Student: The target is a transposase putative helix-turn-helix domain-containing protein, with this sequence: MKRAYLIEIKPTTEQISKIRQTIGVCRYIYNLYISKNKEVYESEGKFLSGYDFSKWLNNIHTKECDQWIKEVSSKAVKQAIMNGDKAFKRFFKGLSKFPRYKKRRSNM

The starting binder is a nanobody, with this sequence: EVQLVESGGGLVQPGRSLTLSCAASGFTLSRRYMGWYRQAPGKQRELVAAIWSENTEYADSVKGRFTISRDNAKNSIYLQMNSLRPEDTALYYCAALSRRYYSFYWGQGTQVTVSS

Predicted starting complex, target first:
């Protein structure tokens, strides 16, 4: 069994679709954070913290097709940003290589 | 070709000071993420101090004792190490973040040994 409340239980078709949408957005946000930091480092010699990236993402949201991101839990979006922030921190501490883009998979 | 050359390591008594230098060639240090890292035998490499743009960052274990600085005219960074402790004993590496490959260029390291 994979969970306590949504018992073993096979999710409905609608629940599967929603889960996949959330995963895709989180992968997109994580990869966008990596790309944005590459861009900022190349142009300015700086790196954005998760907080700085979140602020930038919100500004982009008002200018682009970001409405679909709002259809995902803000908690999930924040977690994706936190995961990126942790990856950069591990890199700068010398504990890992530069964060790699997450790839799309056939399932979770 | 990019090179980083550390110097200034040595054997010192606890409580003394040491200044490490890292001269870069093959690239300009300005607007680069640069850092000092150290690795003691049997331990993972750890960040000691970093400098980029207008920012510095220090490991908690060295805050208030170590100071990183950059001299763009000499294309060098420095690590001023005060109040040295035996646990500061390590091989100290200079590192620079490649703008192209997003990996660190590393020097060969300079040994710092703090022993009575």
């Amino acid at each position: 069994m994979k969970r306590a409340y949504l018992i073993e239980i096979k999710p409905t078709t609608e629940q599967i679709s929603k889960i996949r949408q959330t995963i895709g957005v989180c992968r997109y946000i994580y990869n966008l954070y990596i790309s944005k930091n590459k861009e900022v480092y190349e142009s300015e010699g700086k790196f954005l913290s998760g907080y700085d990236f979140s602020k930038w993402l919100n500004n982009i949201h008002t200018k682009e097709c970001d409405q679909w991101i709002k259809e995902v839990s803000s908690k999930a979006v924040k977690q994706a940003i936190m995961n990126g922030d942790k990856a950069f921190k591990r890199f700068f501490k010398g504990l890992s290589k530069f964060p790699r883009y997450k790839k799309r998979r056939s399932n979770m | 070709e990019v090179q980083l050359v550390e110097s200034g390591g040595g054997l010192v008594q606890p409580g003394r000071s040491l200044t490490l230098s890292c001269a870069a060639s093959g690239f300009t240090l300005s607007r680069r993420y640069m850092g000092w890292y150290r690795q003691a035998p049997g331990k993972q490499r750890e960040l000691v101090a970093a400098i980029w743009s207008e920012n510095t960052e220090y490991a908690d274990s060295v805050k208030g004792r170590f100071t990183i600085s950059r001299d763009n005219a000499k294309n060098s960074i420095y690590l001023q190490m005060n109040s040295l402790r035996p646990e500061d004993t390590a091989l100290y590496y200079c590192a620079a973040l490649s703008r192209r490959y997003y990996s660190f260029y590393w020097g060969q390291g300079t040994q710092v040994t703090v022993s009575s």

Where do they meet?

Tutor: Structures and binding changes alike come from a prediction model's assessment of each variant's interface, not from measurement. Numbering runs sequentially along each chain, without an antibody scheme.

The target offers aromatic side chains: Tyr41, Phe91 and Phe92 on helices, and Phe47 and Phe98 on loops. The site also includes its charged Lys38, Glu42, Glu44, Lys46 and Lys93. The binder meets them with Arg31 and Tyr33 in CDR1, Ser53 in CDR2, Leu97, Arg99, Tyr102 and Phe104 in CDR3, and framework residues Tyr37 and Leu47.

Student: What happens with Tyr33Arg and Tyr102Gly in the binder?

Tutor: Tyr33 lies against target Tyr41 and Phe92, its backbone hydrogen-bonding to Tyr41. Tyr102 rests on target Lys38 and Phe98 and hydrogen-bonds to Glu42 and the Lys38 backbone. The mutant ranks lower than the start. Arg33 keeps the backbone bond and the Phe92 contact, while Gly102 only grazes Phe98. Losing aromatic packing probably hurts, though the two effects cannot be separated.

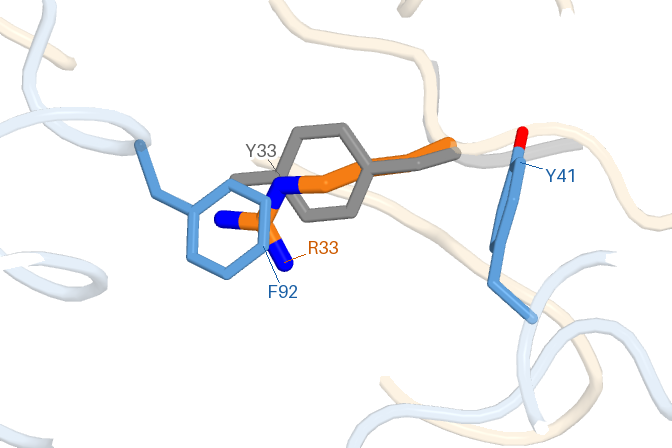
Tyr33Arg is shown beside target Tyr41 and Phe92, with the old side chain gray, the new one orange and target residues blue. Each close-up shows one of several predicted models, with close polar atoms joined by dashes; a bond that most other predictions lack is treated as absent in the text.

Student: And Arg99Lys with Phe104Trp?

Tutor: Arg99 touches target Tyr41 and hydrogen-bonds to the Glu42 backbone, while Phe104 touches target Phe91. This mutant is predicted to bind more tightly and becomes the running best, so both replacements carry forward. Lys99 keeps only the Tyr41 contact, and Trp104 reaches both Phe91 and Phe92. The wider ring may help, but neither replacement is tested alone.

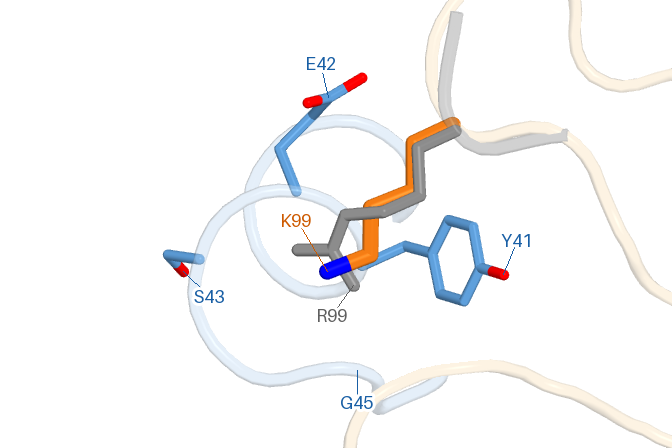
Arg99Lys is shown with target Tyr41, Glu42, Ser43 and Gly45.

Student: What about Tyr33Trp with Ser53Gln?

Tutor: In the running best, Tyr33 contacts target Tyr41, Phe47 and Phe92, and Ser53 touches target Lys46. The pair ranks lower. Trp33 retains Phe47 and Phe92 but loses both the packing and the backbone bond with Tyr41. Gln53 trades Lys46 for a hydrogen bond to the target's Glu44 backbone, which may not make up for that loss.

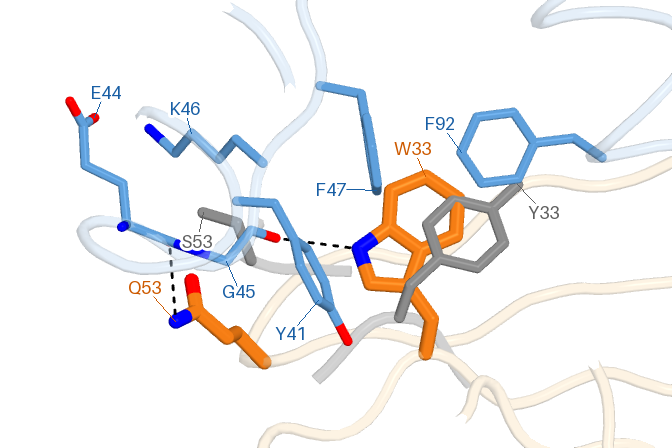
Tyr33Trp and Ser53Gln appear among target Tyr41, Glu44, Lys46, Phe47 and Phe92.

Student: How do Leu97Trp and Tyr102Pro fare?

Tutor: Leu97 sits among target Tyr41, Phe47 and Phe91, with its backbone bonded to Tyr41. Tyr102 makes its hydrogen bonds and lies against target Lys38, Tyr41 and Phe98. Predicted binding is far weaker, and the binder cannot be placed reliably, so new contacts are unknown. Tryptophan may crowd the aromatic cluster, and proline may distort CDR3.

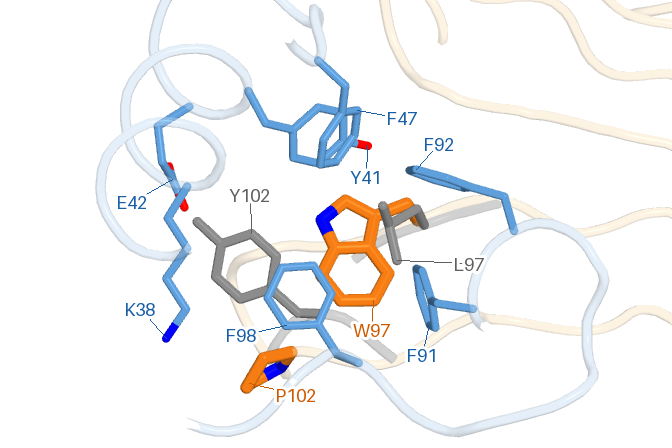
Leu97Trp and Tyr102Pro are laid onto the earlier design's pose, near target Lys38, Tyr41, Phe47, Phe91 and Phe98.

Student: What comes of Lys99Tyr with Trp104Ala?

Tutor: Lys99 leans on target Tyr41, and Trp104 covers target Phe91 and Phe92. The mutant ranks far lower, with no dependable arrangement of the complex. Alanine presumably leaves those phenylalanines uncovered, and tyrosine may fit poorly where flexible lysine lies.

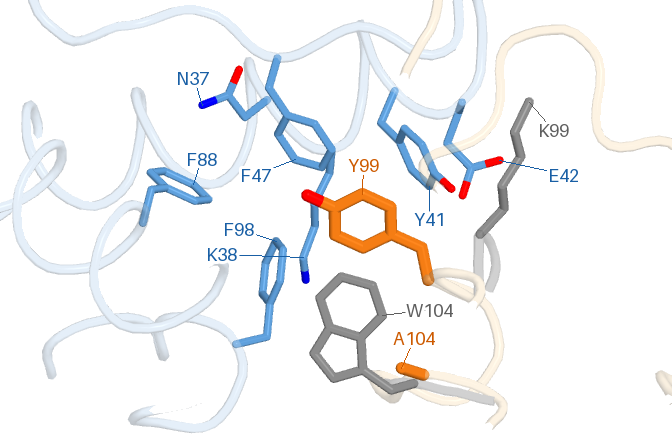
Lys99Tyr and Trp104Ala are overlaid on the earlier design's pose, with target Lys38, Tyr41, Glu42, Phe47 and Phe98.

Student: Suppose the replacements are Trp52Arg and Lys99Arg?

Tutor: Trp52, in CDR2, only brushes target Gly45, Lys46 and Phe47, while Lys99 touches target Tyr41. This one is predicted to bind more weakly. Arg52 just skims Gly45, and Arg99 keeps the packing while bonding to the target backbone at Tyr41 and Glu42. Elsewhere, binder Leu47 loses its packing against target Lys93, and Tyr102 its bond to target Lys38. Those losses may outweigh the added bonds.

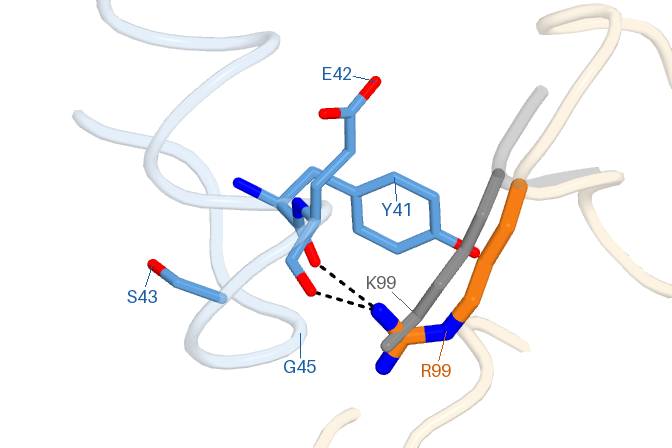
Lys99Arg is drawn beside target Tyr41, Glu42, Ser43 and Gly45.

Student: And Lys99Pro alone?

Tutor: That replaces the chain lying against target Tyr41. The mutant ranks far lower, and its placement is uncertain. Proline restricts the backbone and lacks an amide hydrogen, so it probably disturbs the shape of CDR3 beyond this one contact.

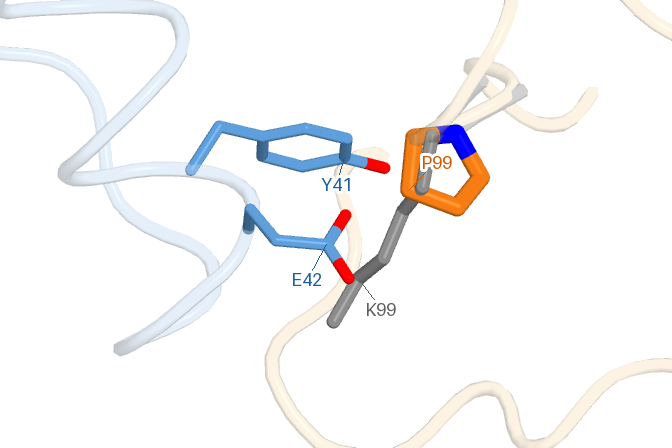
Lys99Pro appears with target Tyr41 and Glu42.

Student: What does Arg31Gly with Leu97Trp do?

Tutor: Arg31 hydrogen-bonds to the backbone of target Ser43, and Leu97 nestles against target Tyr41, Phe47 and Phe91. Binding is predicted to be far weaker, with no trustworthy pose to inspect. Both mutants containing Trp97 fall heavily, which suggests excess bulk there, although each carries another replacement.

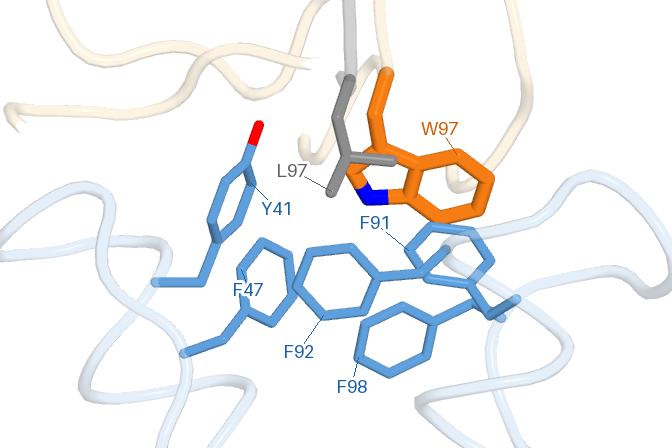
Leu97Trp is shown among target Tyr41, Phe47, Phe91, Phe92 and Phe98.

Student: How about Arg32Glu with Leu97Arg?

Tutor: Arg32, in CDR1, has only glancing contact with target Tyr41, whereas Leu97 both packs and bonds with it. The mutant ranks lower, and the binder shifts. Glu32 makes no lasting contact. Arg97 lies along target Tyr41, Phe91 and Phe92 and bonds to the Gly45 backbone. Binder Ser98, Lys99 and Trp104 gain contacts, but Tyr33 loses its hold on target Tyr41 and Phe47. Accommodating a long, charged chain among these rings may be what costs that hold.

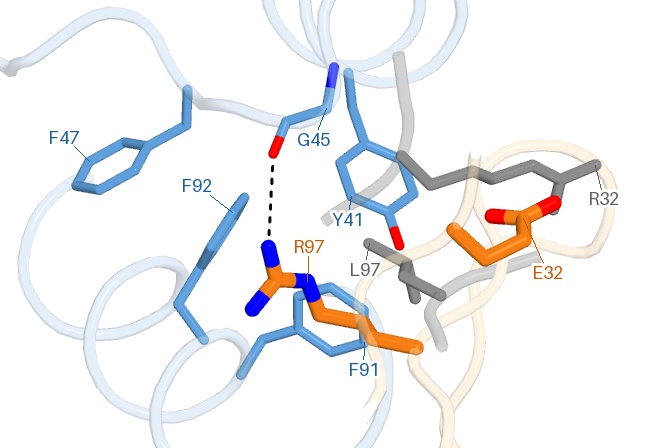
Leu97Arg and Arg32Glu are drawn with target Tyr41, Gly45, Phe47, Phe91 and Phe92.

Student: And Ser53Trp with Trp104Lys?

Tutor: Ser53 meets target Lys46, and Trp104 meets target Phe91 and Phe92. Together the replacements weaken predicted binding. Trp53 spreads over target Ser43, Glu44 and Gly45 and bonds to the Tyr41 backbone. Lys104 touches Phe91 and bonds to its backbone, but misses Phe92. Binder Tyr37 and Trp52 gain contacts, yet Leu97 loses its bond and Lys99 its packing with target Tyr41, and Tyr102 its bond to target Lys38. The gains seem not to repay a loosened CDR3.

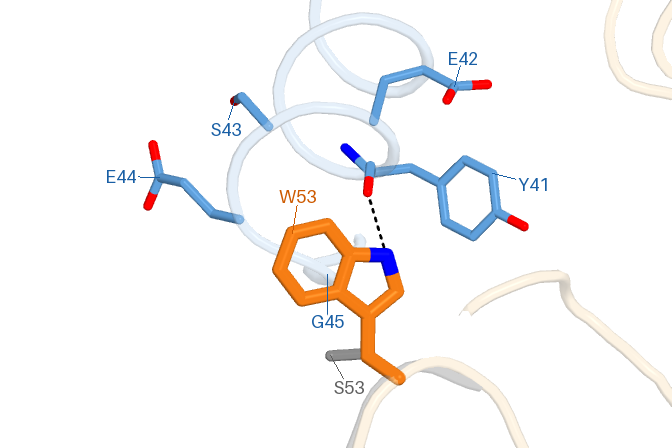
Ser53Trp is shown near target Tyr41 through Gly45, with the old binder laid onto the new pose.

Student: What follows from Lys99Asn with Tyr102Ser?

Tutor: Both original residues touch target Tyr41, and Tyr102 also engages target Lys38, Glu42 and Phe98. The mutant ranks far lower, and no convincing placement emerges. The short polar side chains probably cannot cover the same surface.

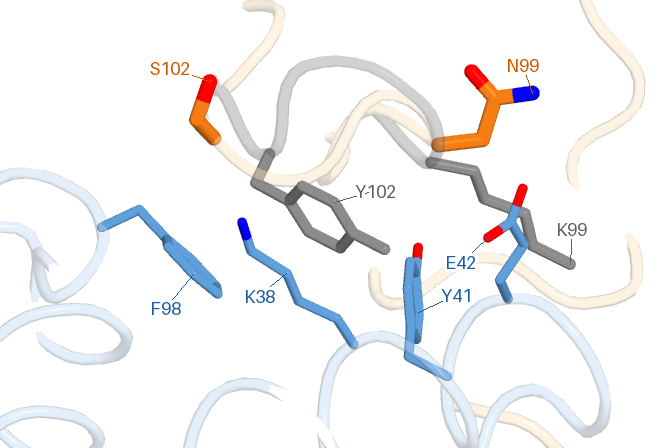
Tyr102Ser and Lys99Asn appear beside target Lys38, Tyr41, Glu42 and Phe98.

Student: What about Leu97Met alone?

Tutor: Leucine contacts target Tyr41, Phe47 and Phe91 while its backbone bonds to Tyr41. The mutant is predicted to bind more weakly. Methionine touches the same rings, but the backbone bond disappears. Binder Leu47 and Lys99 also lose packing, and Tyr102 loses its bond to target Lys38. Hydrophobicity alone seems insufficient, and leucine's shape may help seat the whole loop.

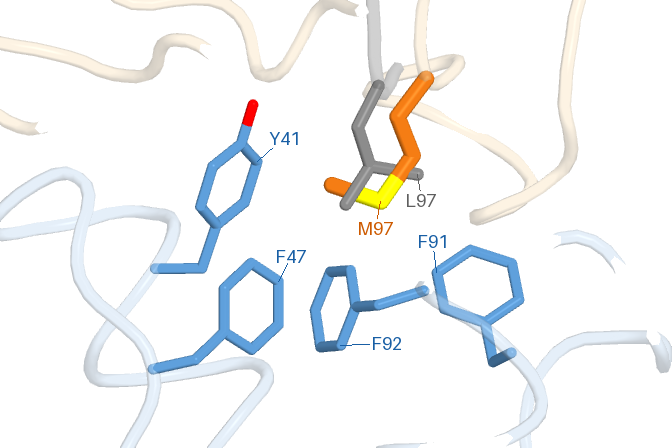
Leu97Met is drawn among target Tyr41, Phe47, Phe91 and Phe92.

Student: And Leu97Val with Lys99Trp?

Tutor: Leu97 and Lys99 both rest on target Tyr41, with leucine also reaching Phe47 and Phe91. This mutant ranks far lower, and its pose is too uncertain to give contacts. Valine may be too short or tryptophan too bulky, or both.

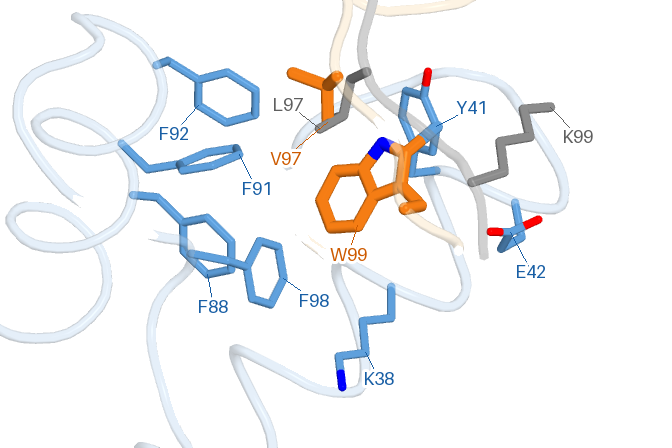
Lys99Trp and Leu97Val are shown with target Lys38, Tyr41, Glu42, Phe91 and Phe98.

Student: How does Tyr102Glu fare?

Tutor: The tyrosine lies against target Lys38, Tyr41 and Phe98, bonding to Glu42 and the Lys38 backbone. Predicted binding weakens. Glu102 forms a salt bridge with Lys38 and still touches it and Phe98, but loses Tyr41 and the tyrosine's hydrogen bonds. Binder Ser53 also leaves target Lys46. A charge pair apparently cannot replace all that, and the target's nearby Glu42 may repel another acid.

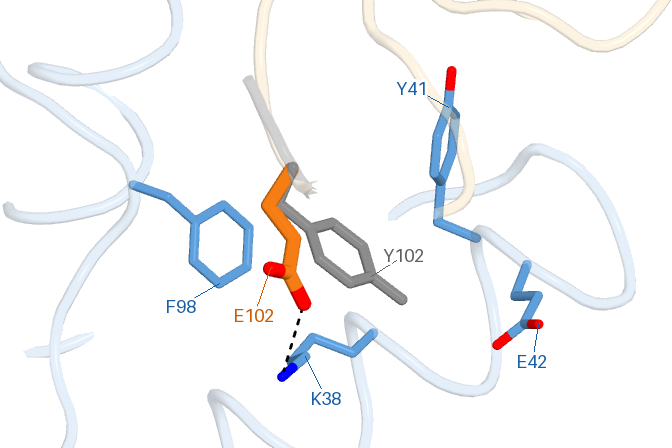
Tyr102Glu appears with target Lys38, Tyr41, Glu42 and Phe98.

Student: And Tyr102Ile?

Tutor: It replaces the same ring, with the same packing and hydrogen bonds. The mutant ranks lower. Ile102 retains contact with target Lys38, Tyr41 and Phe98 but makes no hydrogen bonds to the target, and binder Ser53 again leaves target Lys46. Alongside the glutamate result, this suggests that tyrosine suits the position by supplying packing and hydrogen bonding together.

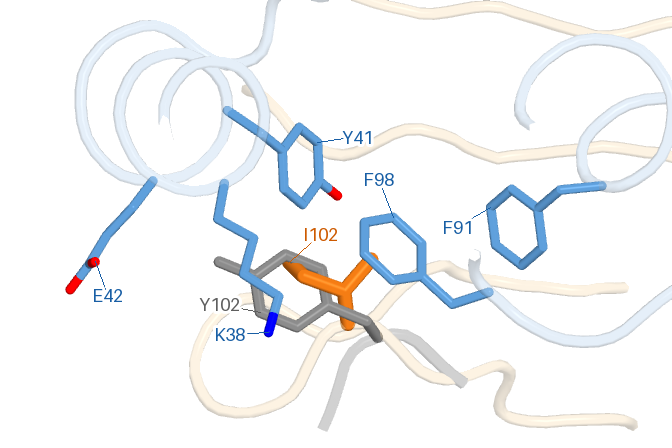
Tyr102Ile is drawn beside target Lys38, Tyr41, Glu42, Phe91 and Phe98.

Student: What happens with Tyr101Thr?

Tutor: Tyr101 sits in CDR3 without any persistent target contact. The mutant ranks higher and becomes the running best, adding Thr101 to Lys99 and Trp104. Threonine has no persistent contact either, so the contacts do not explain the gain. An effect on loop conformation is possible.

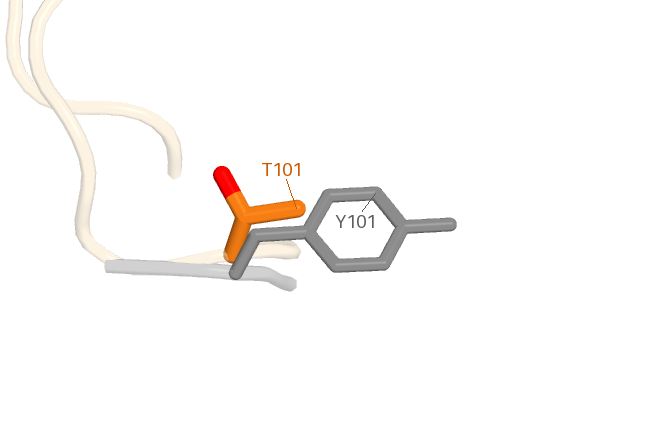
Tyr101Thr is shown with no target residue close enough to draw.

Student: What about Leu29Ile with Trp104Phe?

Tutor: Leu29, in CDR1, has no regular contact with the target, and Trp104 covers target Phe91 and Phe92. The mutant is predicted to bind more tightly, and both replacements are kept. Ile29 stays out of the interface, and Phe104 touches only Phe91. New packing joins binder Tyr33 to target Phe91, binder Trp52 to target Phe47, and binder Leu97 to target Phe98 instead of Phe47. Binder Arg31 and Tyr37 lose their bonds to the target backbone. The aromatic surface may fit better overall, but neither replacement can take sole credit.

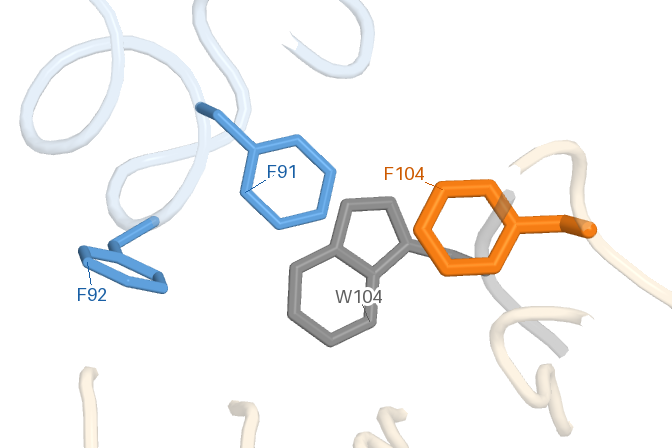
Trp104Phe appears beside target Phe91 and Phe92.

Student: Which design is best overall?

Tutor: That last mutant, which ranks far higher than the start and has a confidently predicted interface. It differs from the start by Leu29Ile, Arg99Lys and Tyr101Thr, since position 104 returns to phenylalanine. Its sequence is: EVQLVESGGGLVQPGRSLTLSCAASGFTISRRYMGWYRQAPGKQRELVAAIWSENTEYADSVKGRFTISRDNAKNSIYLQMNSLRPEDTALYYCAALSKRTYSFYWGQGTQVTVSS

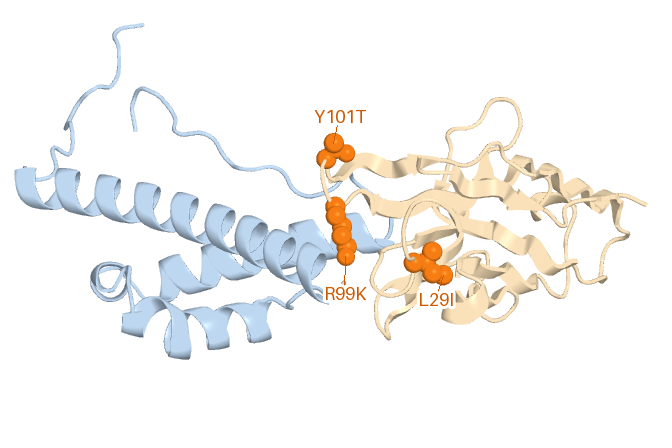
The whole final complex shows the target in pale blue and the binder in pale orange, with side chains that differ from the start as orange spheres.

Student: So what does this target want from a binder?

Tutor: The predictions favor close packing around target Tyr41 and the neighboring phenylalanines, supported by hydrogen bonds. On the binder, that means tyrosine at 33 and leucine at 97, each touching Tyr41 and bonding to it through the backbone. Position 102 favors tyrosine, which spans target Lys38, Tyr41, Glu42 and Phe98. Position 99 appears to suit a long, flexible, positive side chain, with lysine in the best design touching target Tyr41 and bonding to the Glu42 backbone. Position 104 favors an aromatic ring against target Phe91. Binder Leu47 and Trp52 add surrounding packing, while Ile29 and Thr101 belong to the best design without steady target contact.

The predictions argue against proline at 99, against replacing Leu97 or Tyr102, and, less directly, against large rings at 99 or small or charged residues at 104. They also disfavor gaining a hydrogen bond or salt bridge at the expense of the contacts around target Tyr41.